# A nanobody against intraflagellar transport protein 22

The target is the intraflagellar transport protein 22 homolog from Aculeata, possibly a single domain of it. The site combines the face of a helix, a nearby strand and several loops.

Target sequence: MQALKLVVIGPLESGKTTVSNFLADASEIPYNYHPTYGVRILEAEAQGIIVNNKTISKDIEIWDCSGDYKFKTCWPAIRKDLHGVMLIYNAKKQNCLKEMQEFYDYFVTQTKLGPDMCVIFCYDPDRILSELPKSISSTFPKVSHVRCDIEESANKLQADFRLFLSSLMTKMQDYLDQEENTILTDNILFAK

Starting nanobody: QVQLQESGGGLVMTGGSLRLSCAVSGRTSSTYFMAWFRQAPGKEREFVSGMFLIDGTTYSADSVKDRFTISRDKTKNTVYLQMNSLKPEDTAVYYCAARSFVFTEQNSEPDYYDYWGQGTQVTVSS

Residues are numbered sequentially along each chain, without an antibody numbering scheme. Every structure and every change in binding described here is computed, not measured.

In the starting model, the nanobody's CDR1 and CDR2 lie against the helix, between target S166 and Q178. CDR3 reaches the loop and strand from target P141 to V146, as well as the helix around target L163. Each trial edits the current lead, which at first is the starting design.

## CDR3, CDR2 and CDR1 across the site

Trial 1 sets S100L and V102I against the current lead, and the predicted advantage goes to the lead. In CDR3, S100 has no steady contact, and leucine only grazes target D116. Isoleucine at 102 keeps valine's packing on target K142 and S144 and adds V143, but binder R99 loses its hydrogen bond to the backbone of target P141. The extra bulk may shift the loop enough to cost that bond.

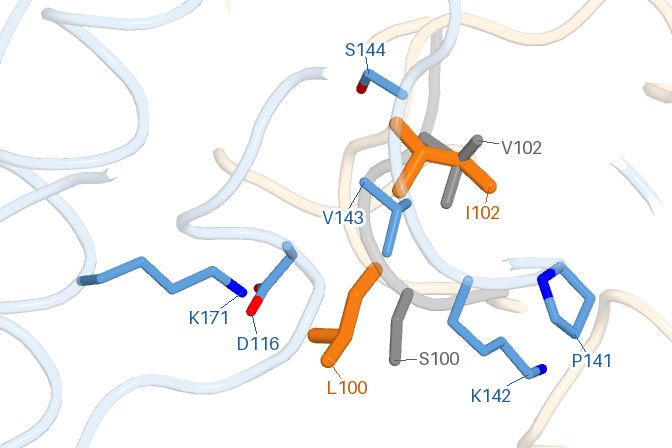
S100L and V102I near target D116 and P141 to S144, with old side chains gray, new ones orange and target residues blue. Throughout, dashed lines are the polar contacts of just the one model drawn; the description keeps to bonds found in a majority of the models.

If I54Q were made, as in trial 2, binding would probably be severely compromised. I54 in CDR2 packs on target S166 and S167, whereas the glutamine variant has no reliable pose. Although both serines are polar, this patch of helix seems to suit a compact hydrocarbon better than a flexible amide.

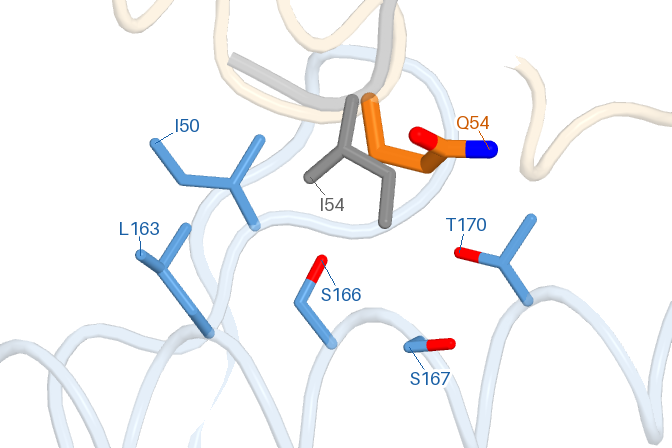
I54Q beside target I50, L163, S166 and S167.

In trial 3, predicted binding with F101L and F103R worsens. Binder F101 rests on target L163 and S167. Binder F103 packs among target V119, S144, V146, D160, L163 and F164, and its backbone hydrogen-bonds to S144. The variant cannot be placed with confidence. A charged arginine is plausibly ill suited to this largely nonpolar pocket, though the smaller side chain at 101 may also contribute.

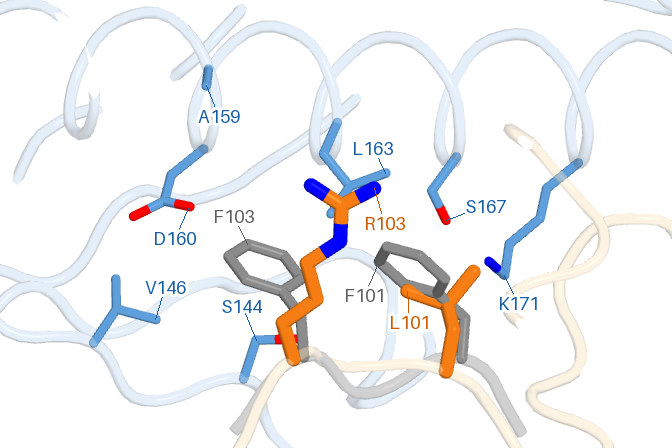
F101L and F103R, laid onto the earlier pose, near target S144, V146, D160, L163 and S167.

Trial 4 pits T31I and F101G against the current lead, which has a large predicted advantage. T31 in CDR1 packs on target T170 and K171, and isoleucine replaces its hydroxyl with more hydrocarbon. Glycine strips away the ring at 101 and makes the backbone more flexible. Both edits alter contacts with the same helix, and the variant's position is uncertain.

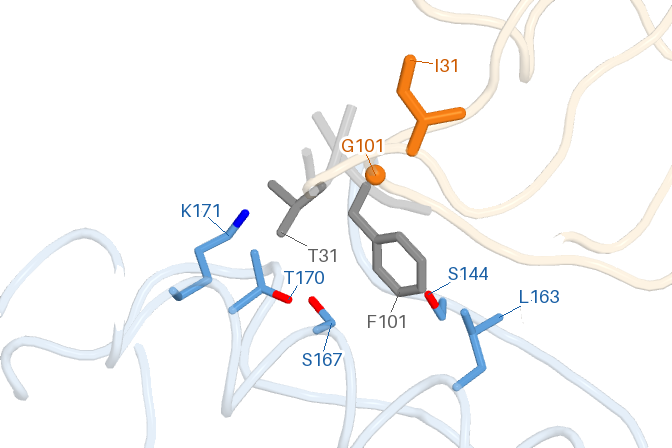
T31I and F101G near target L163, S167, T170 and K171.

## CDR3 along the target strand

With F103Y and D114T, in trial 5, binding would probably be badly compromised. Tyrosine adds a hydroxyl to the ring that occupies the pocket. Threonine removes the charge with which binder D114, also in CDR3, forms a salt bridge to target K142. No dependable pose emerges. The pocket may lack room or a partner for the hydroxyl, but the two effects cannot be separated.

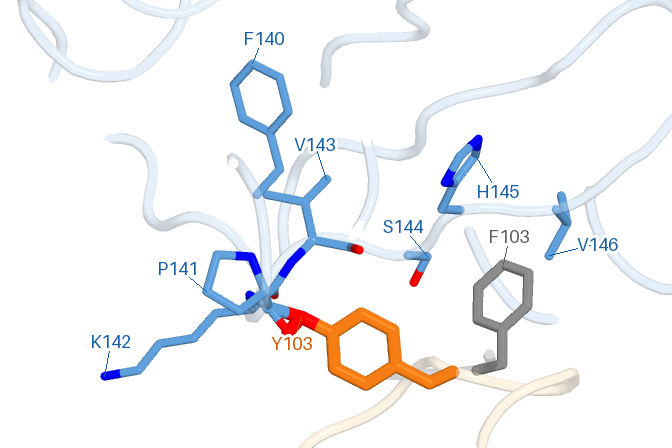
F103Y beside the target segment from F140 to V146.

In trial 6, predicted binding with S100L and F103L improves, and the variant becomes the current lead. Position 100 still has no steady contact. L103 gives up the ring's contacts with target V119 and F164 but still packs on S144, V146, D160 and L163. It keeps the backbone hydrogen bond to target S144 and gains one between its own backbone and that of target H145.

Binder F101 now reaches target F164, and binder E105 hydrogen-bonds to the backbone of target L132, while the D114 salt bridge disappears. A smaller nonpolar side chain may let CDR3 settle closer to the strand, although F103L is never tested alone.

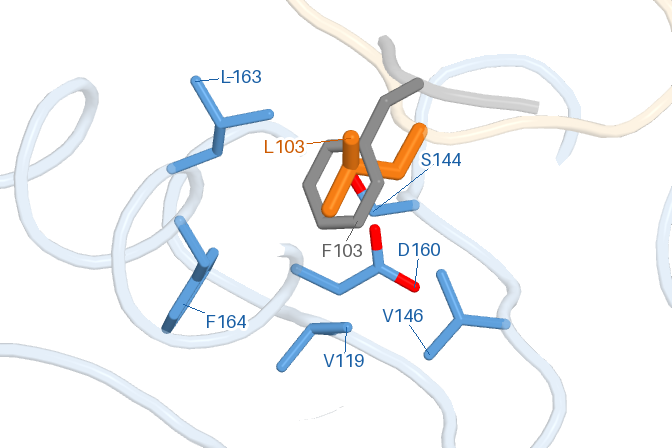
F103L among target V119, S144, V146, D160, L163 and F164.

Trial 7, S29P and V102L versus the current lead, is a predicted tie, so the lead stays. Proline removes the faint contact of S29, in CDR1, with target D174. Leucine at 102 extends the packing from target K142 to V143 and S144. Binder E105 shifts its hydrogen bond from the backbone of target L132 to that of R147, and binder L103 loses target V146. The gains and losses appear to cancel.

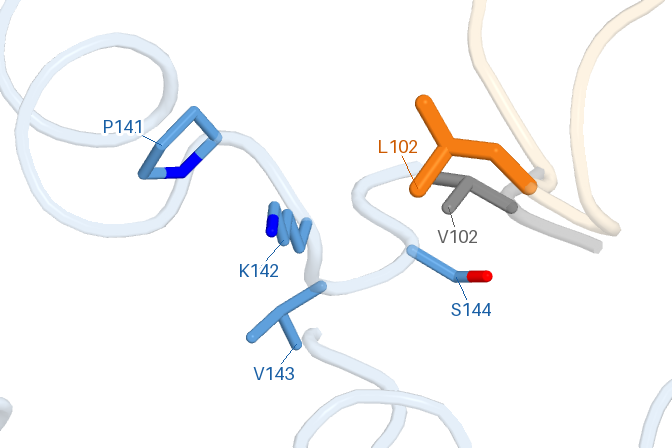
V102L beside target P141, K142, V143 and S144.

## The helix face around target L163

If I54Q were made in the new lead, as in trial 8, binding would again be expected to suffer greatly. I54 now packs on target I50 and L163 as well as S166 and S167, and glutamine once more leaves the pose unresolved. The same result in two backgrounds suggests that this position needs nonpolar packing.

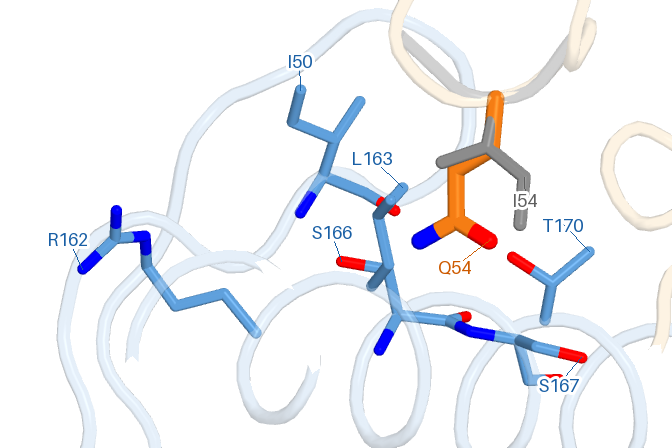
I54Q, laid onto the earlier pose, near target I50, L163, S166 and S167.

In trial 9, predicted binding with D55W worsens sharply. D55 in CDR2 lies against target L163, and the tryptophan variant finds no convincing placement. A nonpolar neighbor might seem to invite an aromatic ring, but the aspartate's small size or polarity may matter more here.

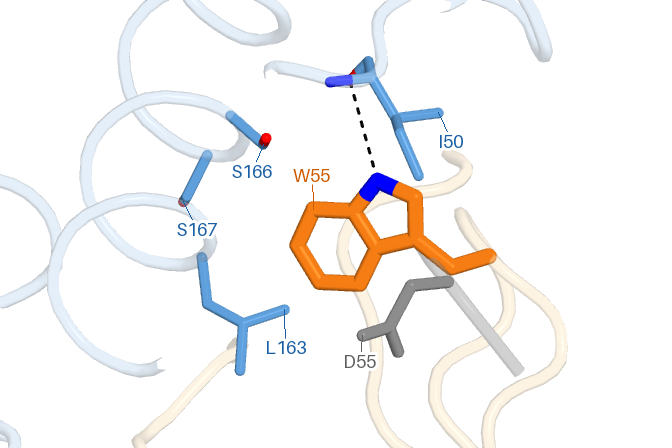
D55W near target I50, L163, S166 and S167.

Trial 10 compares F101G and D114N with the current lead, and the prediction favors the lead. F101 packs on target L163, F164 and S167, whereas glycine scarcely reaches L163 and S167. D114 has no steady contact in this lead, and asparagine only brushes target D116. The nanobody also adopts a different pose. Losing the ring is the likelier cause, since it removes real packing, but that edit is not isolated.

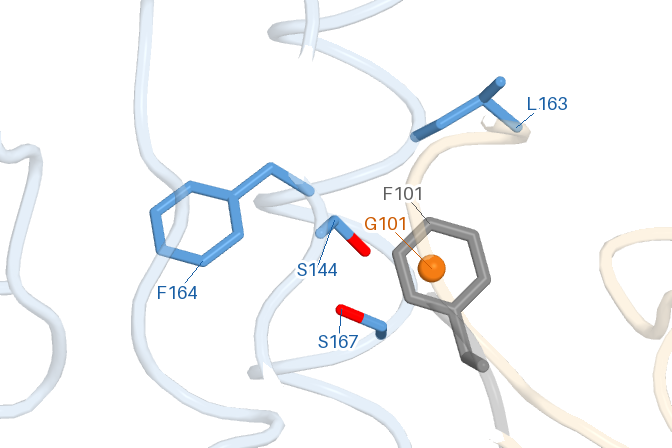
F101G near target S144, L163, F164 and S167.

Were I54S and V102P made, as in trial 11, binding would probably be heavily compromised. Serine is too short and polar to reproduce the packing of I54 on the helix. Proline replaces a valine that touches target K142 and constrains the backbone next to L103. The model offers no trustworthy pose, and either edit could be responsible.

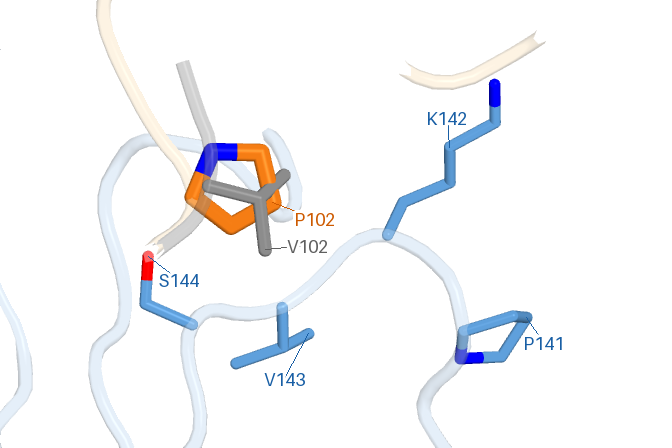
V102P beside target P141, K142, V143 and S144.

In trial 12, predicted binding with T31Q and L103R falls steeply. Glutamine lengthens a short side chain that fits against target S167, T170 and K171. Arginine brings a charge to the pocket where leucine packs on target V146 and L163. The pose is uncertain, as it was with arginine in trial 3, suggesting that nearby target D160 is not enough to accommodate the charge.

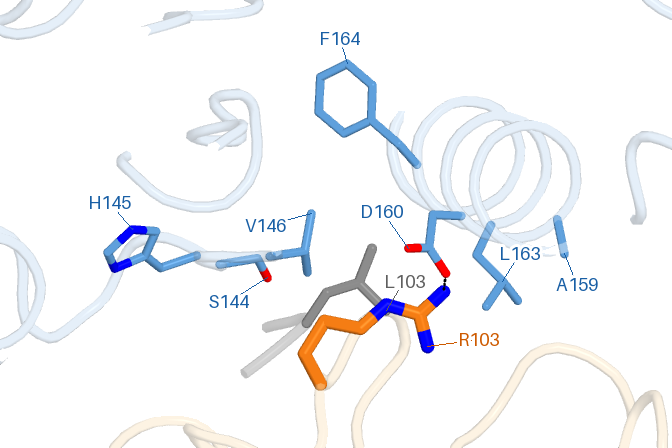
L103R among target S144, H145, V146, D160, L163 and F164.

## The flanks of the site and CDR2

Trial 13 matches T31G and E105S against the current lead, and the lead wins by a wide predicted margin. Glycine removes the side chain with which T31 meets the helix. E105 in CDR3 packs on target L132, hydrogen-bonds to its backbone and forms a salt bridge with target R147, a role for which serine lacks both reach and charge. The variant has no well-defined pose, perhaps because two separate supports weaken together.

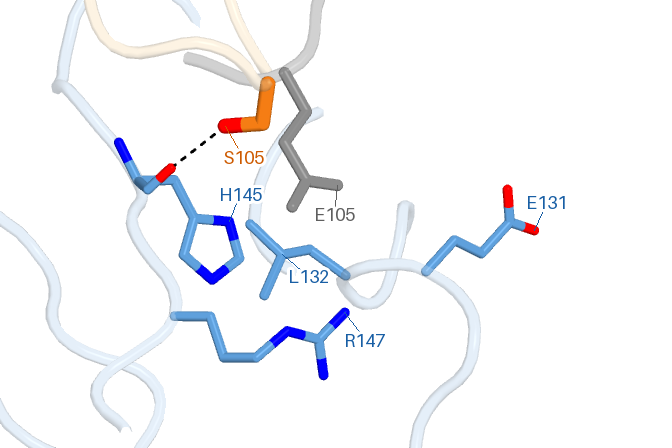
E105S near target E131, L132, H145 and R147.

If D55L were made, as in trial 14, binding would probably be much impaired. Leucine is far smaller than tryptophan and should suit target L163, yet this variant cannot be reliably placed either. The lone contact of D55 does not explain the result. Its carboxylate may help shape CDR2 or may need to remain in water.

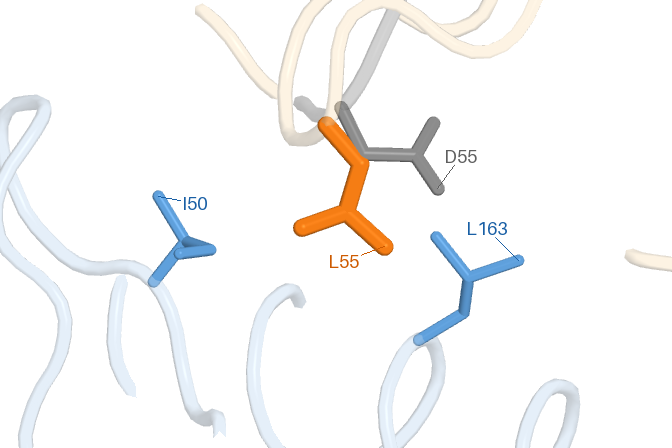
D55L near target I50 and L163.

In trial 15, predicted binding with S29T worsens. Serine lightly touches target D174, and threonine adds only a marginal contact with target T170. Farther away, binder L103 loses target V146, and binder E105 loses its hydrogen bond to target L132. Similar losses accompanied the tie in trial 7, so the contacts do not fully account for the decline.

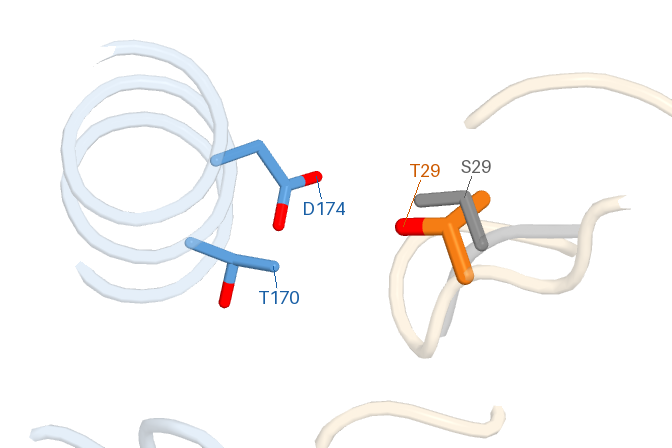
S29T beside target T170 and D174.

## CDR2 and CDR1 beside the helix

Trial 16 sets F52I against the current lead, and the predicted advantage goes to the variant, which takes its place. Both side chains pack on target L163 from CDR2. Elsewhere, binder V102 gains target D116, V143 and S144, while binder F101 loses target F164 and binder E105 loses its salt bridge. The smaller isoleucine may preserve the nonpolar contact while letting CDR3 seat differently.

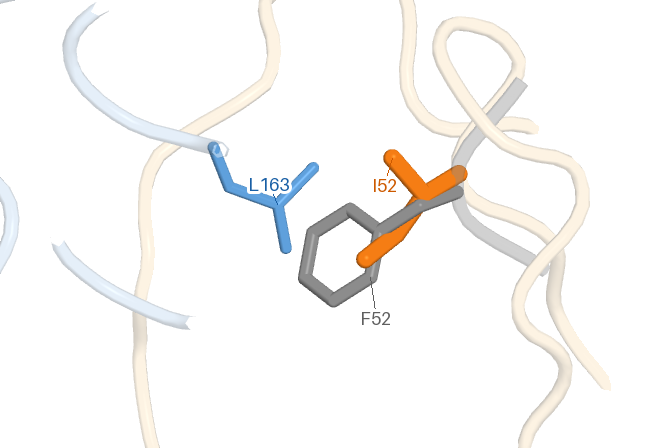
F52I beside target L163.

With S30D and Y115F, in trial 17, binding would probably be improved, and both edits are carried forward. In CDR1, S30 grazes target T170, and aspartate adds a light touch on target N52. Position 115 in CDR3 has no steady contact with either side chain. Framework residue K74 loses its hydrogen bond and packing with target N53, and binder F101 loses target S167. These contacts do not explain the gain.

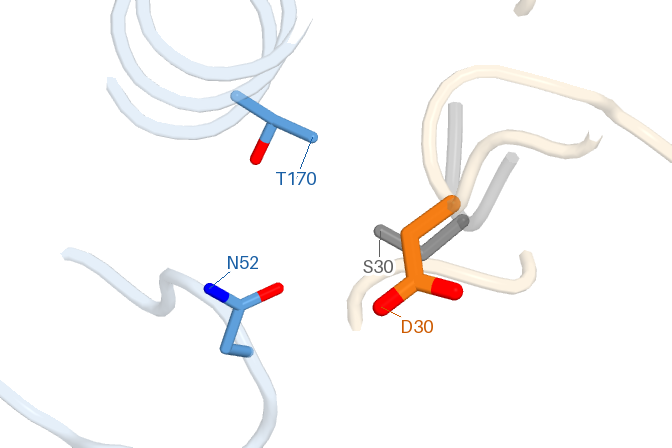
S30D near target N52 and T170.

In trial 18, predicted binding with D30S and V102I holds, and the current lead is retained. Position 30 keeps its faint contacts with target N52 and T170. V102 packs on target D116 and K142 to S144, whereas isoleucine only skims S144, L163 and S167. Binder L100 picks up target D116 and a backbone hydrogen bond to target K171, and binder F101 moves from target L163 to K142. CDR3 appears to exchange one set of contacts for another, which could mask any effect of restoring the serine.

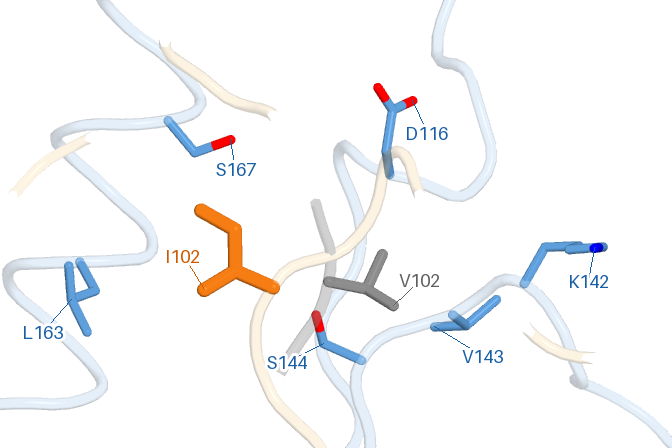
V102I near target D116, K142 to S144, L163 and S167.

## The whole interface

The best design is the lead from trial 17, carrying S30D, F52I, S100L, F103L and Y115F. Its predicted binding is far better than that of the start, and its interface is modelled with confidence.

Final nanobody: QVQLQESGGGLVMTGGSLRLSCAVSGRTSDTYFMAWFRQAPGKEREFVSGMILIDGTTYSADSVKDRFTISRDKTKNTVYLQMNSLKPEDTAVYYCAARLFVLTEQNSEPDYYDFWGQGTQVTVSS

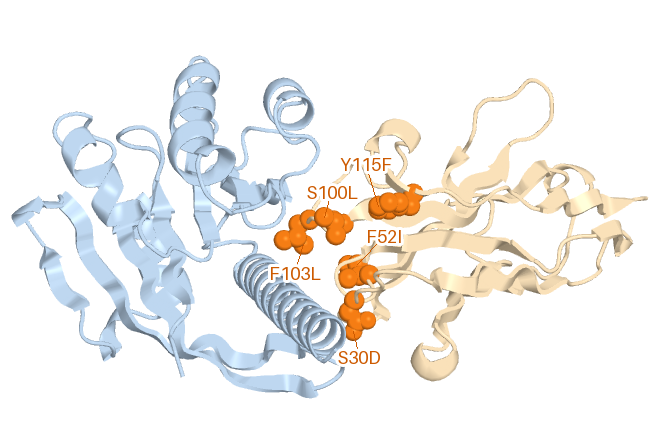
The final complex, with the target pale blue, the binder pale orange and the side chains that differ from the start as orange spheres.

The predictions favor a binder that covers target L163 with nonpolar side chains while hydrogen-bonding to the neighboring strand. Binder L103 does both, packing between helix and strand and bonding through its backbone to target S144 and H145. On the helix, the preferred residues are isoleucine at binder positions 52 and 54, phenylalanine at 101, threonine at 31 and aspartate at 55. Valine at 102 fits against target K142 to S144, and larger replacements show no advantage in the combinations tried.

Polar contacts surround this center in the final model. Binder S29 hydrogen-bonds to target D174, binder R99 bonds to the backbone of target P141, and binder D114 again pairs with target K142. Binder Y112 and E105 add packing on target P141 and L132, respectively.

The clearest things to avoid, each tested alone, are glutamine at 54, leucine or tryptophan at 55 and, less severely, threonine at 29. Paired edits also argue, less directly, against arginine or tyrosine at 103, shrinking F101 and replacing T31. Across these predictions, a close nonpolar fit around target L163 seems to count for more than side-chain bulk.